Interviewer: The target is an enoyl-CoA hydratase from Bacillaceae: MKNIKKILFTAFAIGCFTIGGANESHAATKTITKKSSYKSLVGLTVATHTATTVFSYDGTKLLSNKAIYTDYWTAPLNGVSSTSSKWDWYDSSSGRSNSLVKFYFGVPTPWGAVGSNYSSRLVTDVYKNGTWK

The starting minibinder is: MSLEEKVEEMIEFFEEMLPLVEKYEDEMSEPQRAQVEAFEGFFKKMKEARENNPEKYEEYMKFIEDPEMKEMFSILFEEAKIFIEKASS

This is the structural model for those sequences.
Amino acid sequence: MKNIKKILFTAFAIGCFTIGGANESHAATKTITKKSSYKSLVGLTVATHTATTVFSYDGTKLLSNKAIYTDYWTAPLNGVSSTSSKWDWYDSSSGRSNSLVKFYFGVPTPWGAVGSNYSSRLVTDVYKNGTWK
Amino acid sequence: MSLEEKVEEMIEFFEEMLPLVEKYEDEMSEPQRAQVEAFEGFFKKMKEARENNPEKYEEYMKFIEDPEMKEMFSILFEEAKIFIEKASS
Repeated sequence: MKNIKKILFTAFAIGCFTIGGANESHAATKTITKKSSYKSLVGLTVATHTATTVFSYDGTKLLSNKAIYTDYWTAPLNGVSSTSSKWDWYDSSSGRSNSLVKFYFGVPTPWGAVGSNYSSRLVTDVYKNGTWK
Repeated sequence: MSLEEKVEEMIEFFEEMLPLVEKYEDEMSEPQRAQVEAFEGFFKKMKEARENNPEKYEEYMKFIEDPEMKEMFSILFEEAKIFIEKASS
């Protein structure tokens, strides 16, 4: 009886080990989209910033196939002075995508626009297990 | 409404808006502050031209006759009007 329980436990442990649980070494790619909206004094949306992060992983490391896309929309009297898409880091364990849009609000005049700037930054952290934030 | 009457109404709205902006400044988001700063700058240039530079004022009046500019200024008028109404209640 004790020997039979030992044999069953040994076979179960080997069988469980060889049958295995979830396998996360399978390579995969994820696409994450984040969006910010910016409102006027009266609550109307005047600008949007859309950041897209693409990353690849296999559960044990981040893979080299990755991308960042920065996009925007502006209502009349709003515009974009610059954009930036960069990885702050991207190593085998984690990465941080960084999408920046510099907006402006301007009132046109014959002597140029009179206005001011505002900025939008969207950051996405990605991990080798396929999670993100 | 004539163009001149519309421009005078706009200046009056901006003059009314300025003290309300100062009162609510700390509650504004960055894009809302950018809008306020743009209005303040524009209002100051318009008022200076109306009072001290009739040639420049006339040039601006011709500028806002453009259909695209008229639409943009219609947006500015509506925003200023709504803001004043909300802030005065």

All structures and binding effects here are computed, not measured, and may be mistaken.

What do L76V and E79S do?

Designer: The binder's Leu76 rests against the target's Leu77, Phe105 and Val107, while Glu79 hydrogen-bonds to target Ser40 and touches Val42. Computed binding drops sharply, and the mutant cannot be placed reliably. Shortening both side chains may remove too much support.

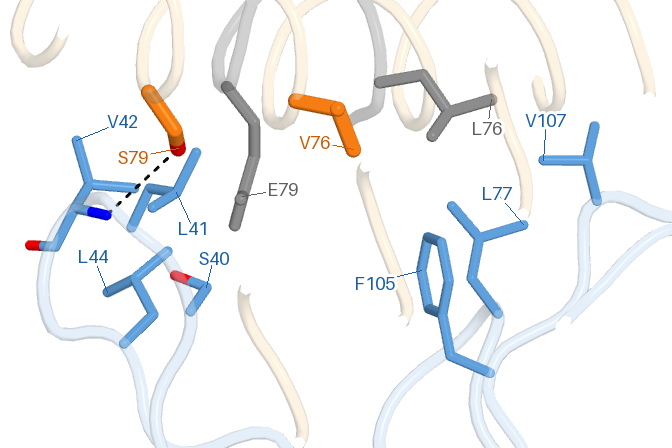
L76V and E79S near target Ser40, Val42, Leu77, Phe105 and Val107, with old side chains gray, new ones orange and target residues blue. In every panel, a dashed line is a polar contact in that particular model; the text counts only contacts that most of the models share.

Interviewer: And V36K with E37H?

Designer: Val36 touches the target's Leu41, and Glu37 hydrogen-bonds to its Ser116. This mutant ranks worse, with an uncertain binding position. Lysine may be a poor neighbor for leucine, though histidine could also contribute.

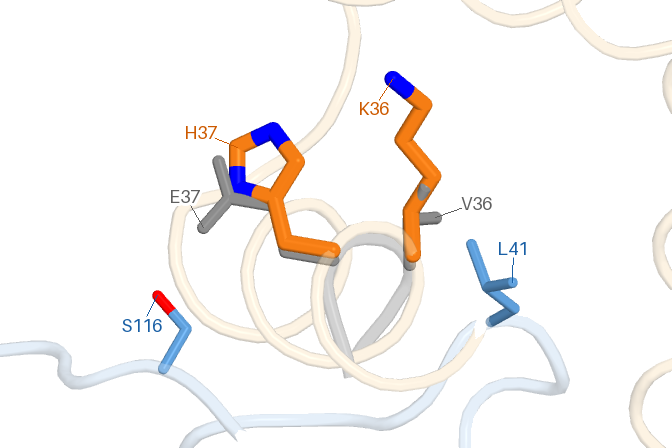
V36K and E37H beside target Leu41 and Ser116.

Interviewer: What about P31K and G41Y?

Designer: Pro31 lies against target Tyr38 and Tyr118; the binder's Gly41 grazes target Val114. The mutant is predicted to bind more weakly. No dependable arrangement emerges, so I can only suggest that the tyrosines disfavor a long, charged neighbor, or that position 41 lacks room for a ring.

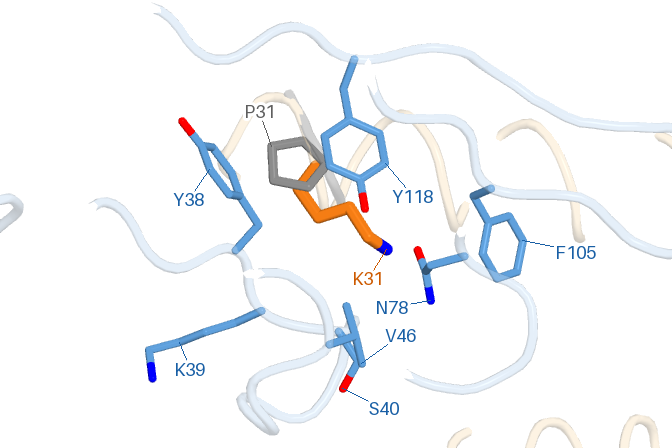
P31K with target residues including Tyr38 and Tyr118.

Interviewer: How do Q35E and E71R fare?

Designer: Gln35 hydrogen-bonds to the backbone of target Leu41 and touches that residue and Phe105. Glu71 has no lasting partner. The pair is predicted to boost binding, so this mutant becomes the reference, our basis for comparison. Glu35 keeps the same contacts, Arg71 brushes target Pro76, and the binder's Met72 and Ile75 gain contacts with Pro76 and Leu77, respectively. A closer fit along that loop may help.

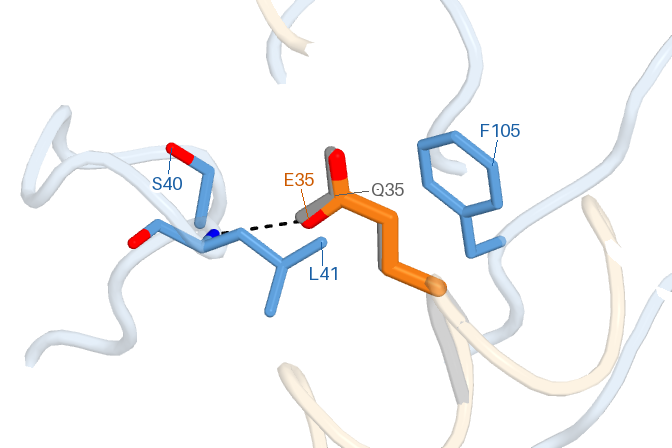
Q35E beside target Ser40, Leu41 and Phe105.

Interviewer: What happens with P31V and Y60F?

Designer: Pro31 still meets the two target tyrosines, and Tyr60 lies against target Thr109, Pro110 and Trp111. Computed binding goes up, and both mutations carry forward. Val31 retains both tyrosines, but Phe60 keeps only Trp111 and some contacts elsewhere disappear, so contacts don't explain the gain. Possibly valine suits the helix better while remaining compact and nonpolar.

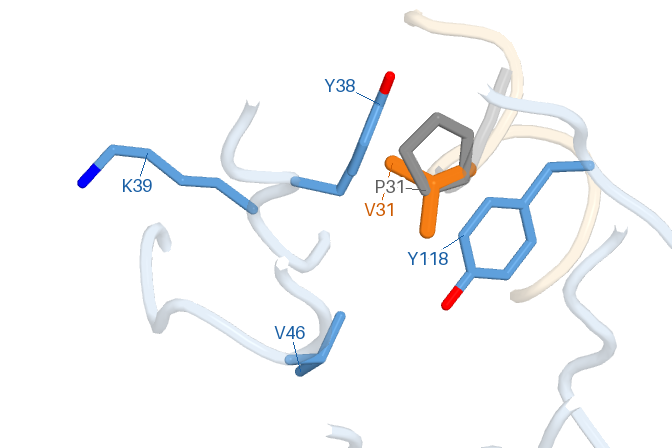
P31V near target Tyr38 and Tyr118.

Interviewer: And M72Q with E79M?

Designer: Met72 touches the target's Leu77, and Glu79 its Val42. This combination ranks better and is the new reference. Gln72 spans target Leu77 and Pro108, while Met79 reaches Phe105 as well as Val42. Flexible, uncharged methionine plausibly suits that greasy patch, though either mutation could be responsible.

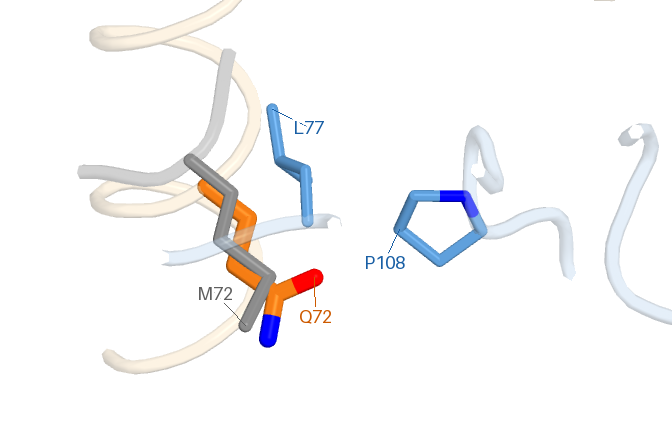
M72Q beside target Leu77 and Pro108.

Interviewer: What about Q32R and E59K?

Designer: Gln32 touches target Ser40 and Leu41, hydrogen-bonding to the Ser40 backbone. Glu59 touches target Pro110 and hydrogen-bonds to Trp111. The changes are predicted to be strongly deleterious. Arg32 preserves its backbone bond, but Lys59 loses the Trp111 bond, and the binder's Glu30 loses one to target Ser119. Lysine cannot accept a hydrogen bond from tryptophan's ring NH, which may be part of the cost.

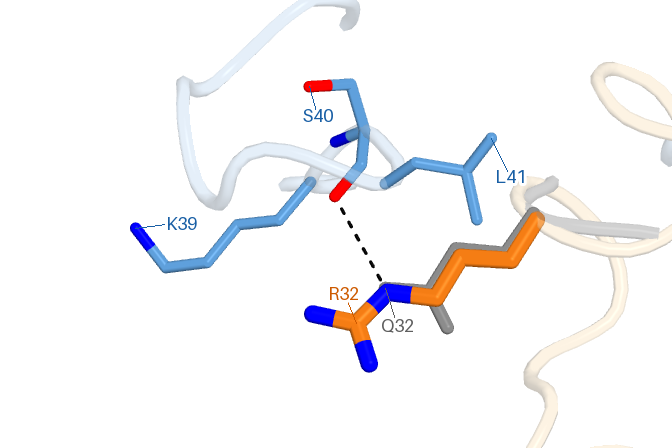
Q32R near target Lys39, Ser40 and Leu41.

Interviewer: How about Q72V and M79Y?

Designer: Gln72 contacts target Leu77 and Pro108; Met79 contacts target Val42 and Phe105. Computed binding goes down. Val72 keeps both partners, but Tyr79 trades Phe105 for Ser40, and the binder's Val36 and Phe73 lose contacts. A rigid ring may fit here less easily than methionine.

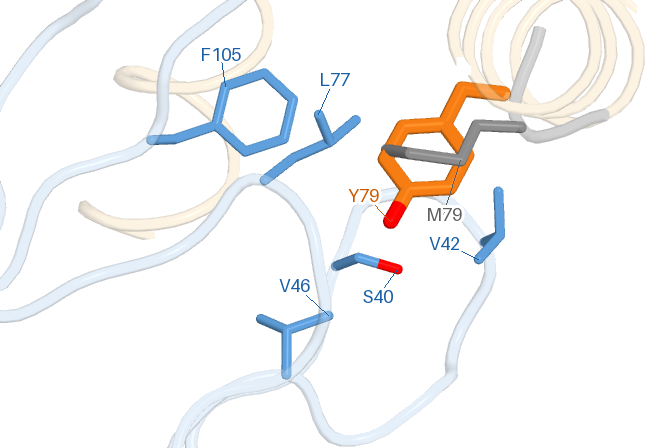
M79Y with target Ser40, Val42 and Phe105.

Interviewer: What do M69I and K86M do?

Designer: Met69 rests on target Pro108, and Lys86 hydrogen-bonds to the backbone of target Val42. The mutant is predicted to bind more tightly and takes over as the reference. Ile69 stays on Pro108, while Met86 gives up the bond and lightly brushes target Leu41 and Val42. Both surroundings are nonpolar, which may favor these side chains, but the contacts offer little explanation.

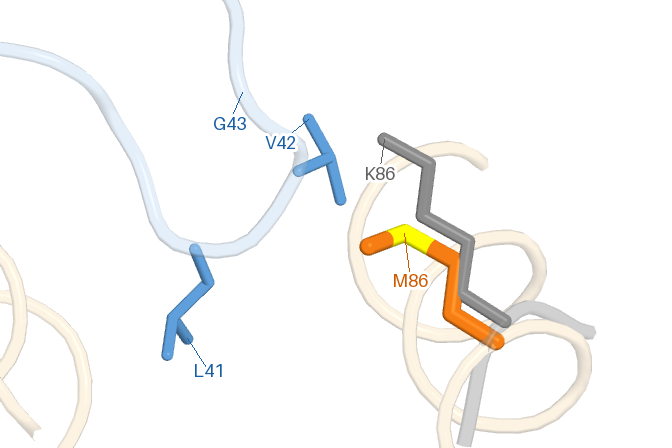
K86M near target Leu41, Val42 and Gly43.

Interviewer: And L76V, this time with S88N?

Designer: Leu76 touches target Leu77, Phe105 and Val107; Ser88 has no regular partner. The pair is predicted to be neutral, so the reference stays. Val76 holds only Val107, but the binder's Phe39 now reaches Phe105 and Val107, perhaps compensating. The first mutant's drop may therefore owe more to E79S, although the surrounding binder has since changed.

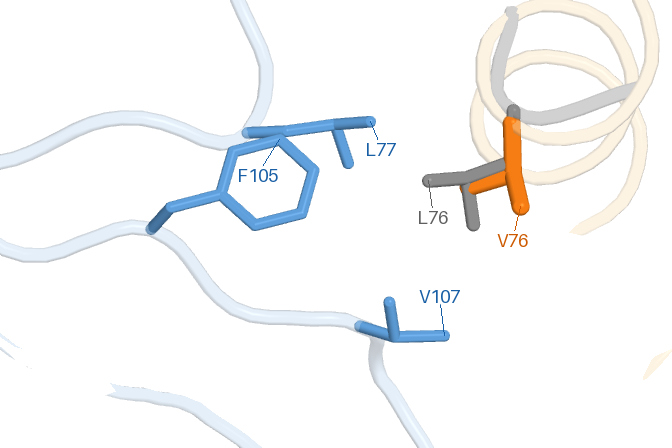
L76V beside target Leu77, Phe105 and Val107.

Interviewer: What about F63K and I69K?

Designer: Phe63 covers target Pro108, Thr109 and Pro110, and Ile69 also meets Pro108. This mutant ranks far worse. Lys63 retains only Pro110, Lys69 has no stable contact, and the binder's Phe73 leaves Pro108. That proline-rich stretch probably needs hydrophobic cover, which charged side chains supply poorly.

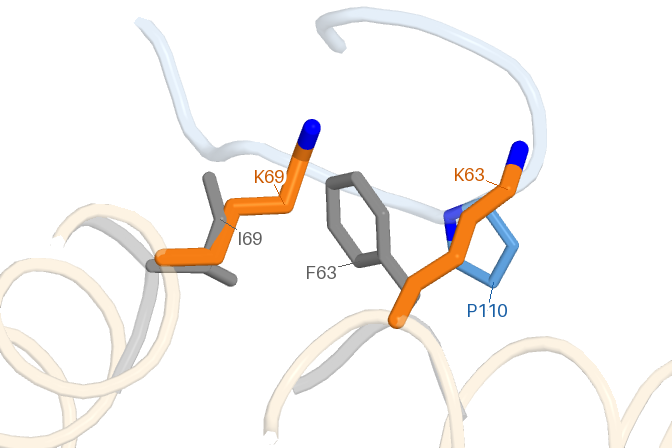
F63K and I69K near target Pro110, with the old binder laid onto the new pose.

Interviewer: How do Y57W and E78N fare?

Designer: Neither Tyr57 nor Glu78 consistently touches the target. The mutations are predicted to be beneficial, and both join the reference. The new side chains also stay clear, but binder Ala49, Phe60 and Met86 gain contacts with target Trp111, Pro110 and Val42, respectively, while Glu59 leaves Pro110. The effect seems indirect, perhaps through how the binder's helices settle together.

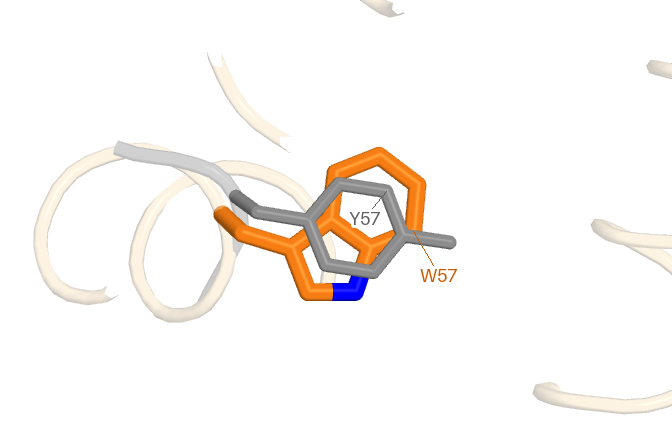
Y57W, with no target residue close enough to be drawn.

Interviewer: And K45W with M79I?

Designer: Lys45 lies along target Trp111 and Val114, while Met79 now only skims target Ser40, Val42 and Phe105. The pair is predicted to diminish binding. Trp45 keeps only Trp111, and Ile79 just grazes Val42. The binder's Glu59 also loses its hydrogen bond to Trp111. Tryptophan may crowd that loop, and isoleucine may lack methionine's reach.

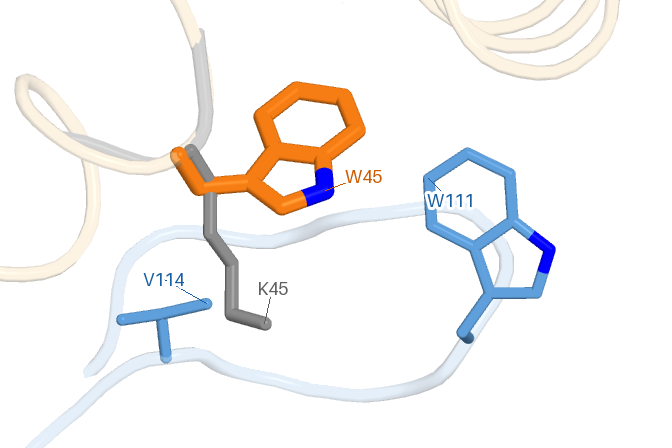
K45W beside target Trp111 and Val114.

Interviewer: What happens with E30R and E59I?

Designer: Glu30 touches target Tyr118 and hydrogen-bonds to the Ser119 backbone; Glu59 bonds to target Trp111. Predicted binding weakens. Arg30 keeps the backbone bond but loses Tyr118, and Ile59 touches Pro110 without bonding to Trp111. As with lysine, position 59 loses its acceptor, a plausible cause, though neither replacement appears alone.

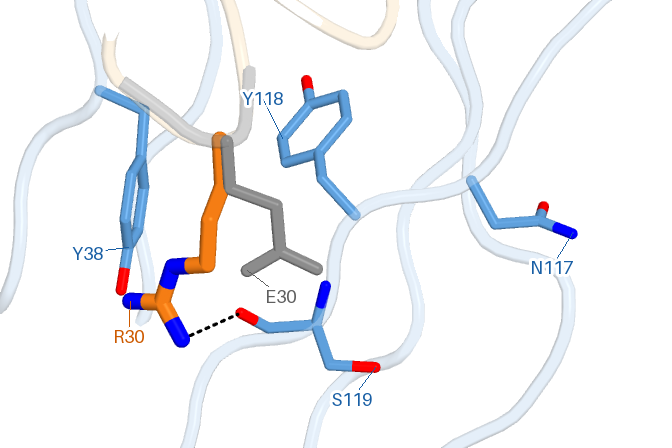
E30R near target Tyr118 and Ser119.

Interviewer: What about E37K and S74G?

Designer: Glu37 hydrogen-bonds to target Ser116, and Ser74 makes no persistent contact. Computed binding is essentially unchanged, so the reference stands. Lys37 still touches Ser116 without the bond, which therefore looks dispensable. That makes V36K the likelier suspect in the earlier pair, though histidine could behave differently from lysine.

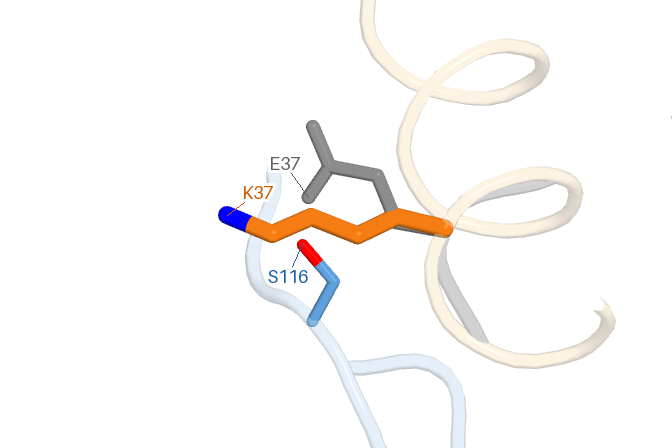
E37K beside target Ser116.

Interviewer: And A34G with F42Q?

Designer: Ala34 nestles against target Ser116 and Tyr118, and Phe42 against target Val107 and Thr109. The mutant is predicted to bind much more weakly, and its position on the target becomes uncertain. Glycine may loosen the helix, while glutamine removes a large hydrophobic surface; their effects cannot be separated.

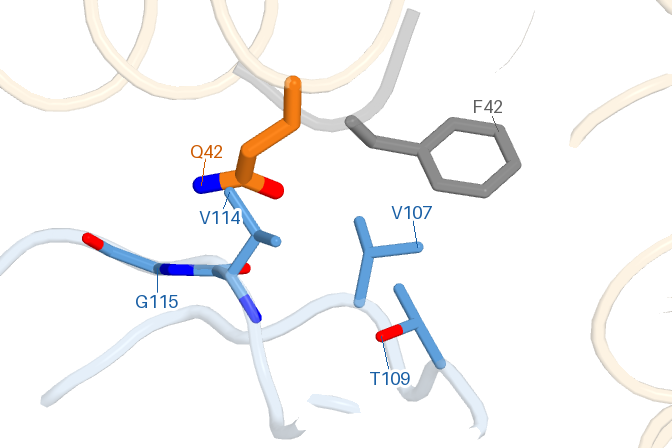
F42Q near target Val107, Thr109, Val114 and Gly115, with the mutant laid onto the earlier design's pose.

Interviewer: Which design comes out best overall?

Designer: The reference that gains Y57W and E78N. It also carries P31V, Q35E, Y60F, M69I, E71R, M72Q, E79M and K86M, and ranks far better than the start, with a confidently predicted interface. Its sequence is: MSLEEKVEEMIEFFEEMLPLVEKYEDEMSEVQRAEVEAFEGFFKKMKEARENNPEKWEEFMKFIEDPEIKRQFSILFNMAKIFIEMASS

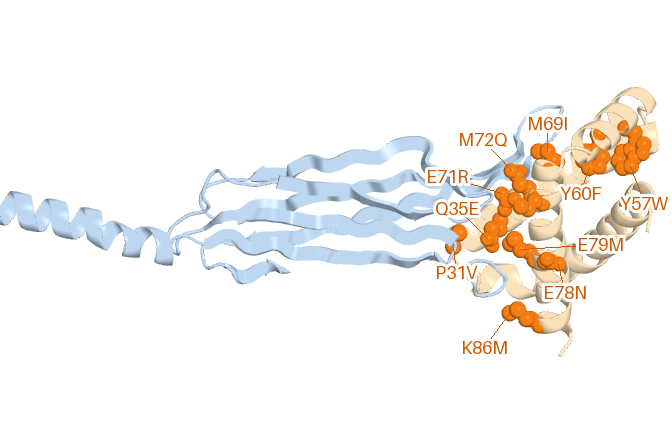
The final complex, with the target pale blue, the binder pale orange and side chains that differ from the start as orange spheres.

Interviewer: What does this target want from a binder?

Designer: The predictions favor hydrophobic cover for target residues Phe105 through Trp111: aromatic rings at binder positions 42, 60 and 63, with aliphatic side chains at 69 and 76. They also favor small nonpolar residues at 31 and 34 by target Tyr118, valine at 36 against Leu41, and methionines at 79 and 86 near Val42.

Around these, the favored designs keep hydrogen bonds from binder positions 30, 32 and 35 to the target's backbone, and from Glu59 to target Trp111. The bond from position 37 appears optional.

The predictions discourage lysine at 31, 36, 63 and 69, losing the acceptor at 59, tryptophan at 45, and serine, tyrosine or isoleucine at 79. Because every mutant changes two positions, each single-position preference remains an inference.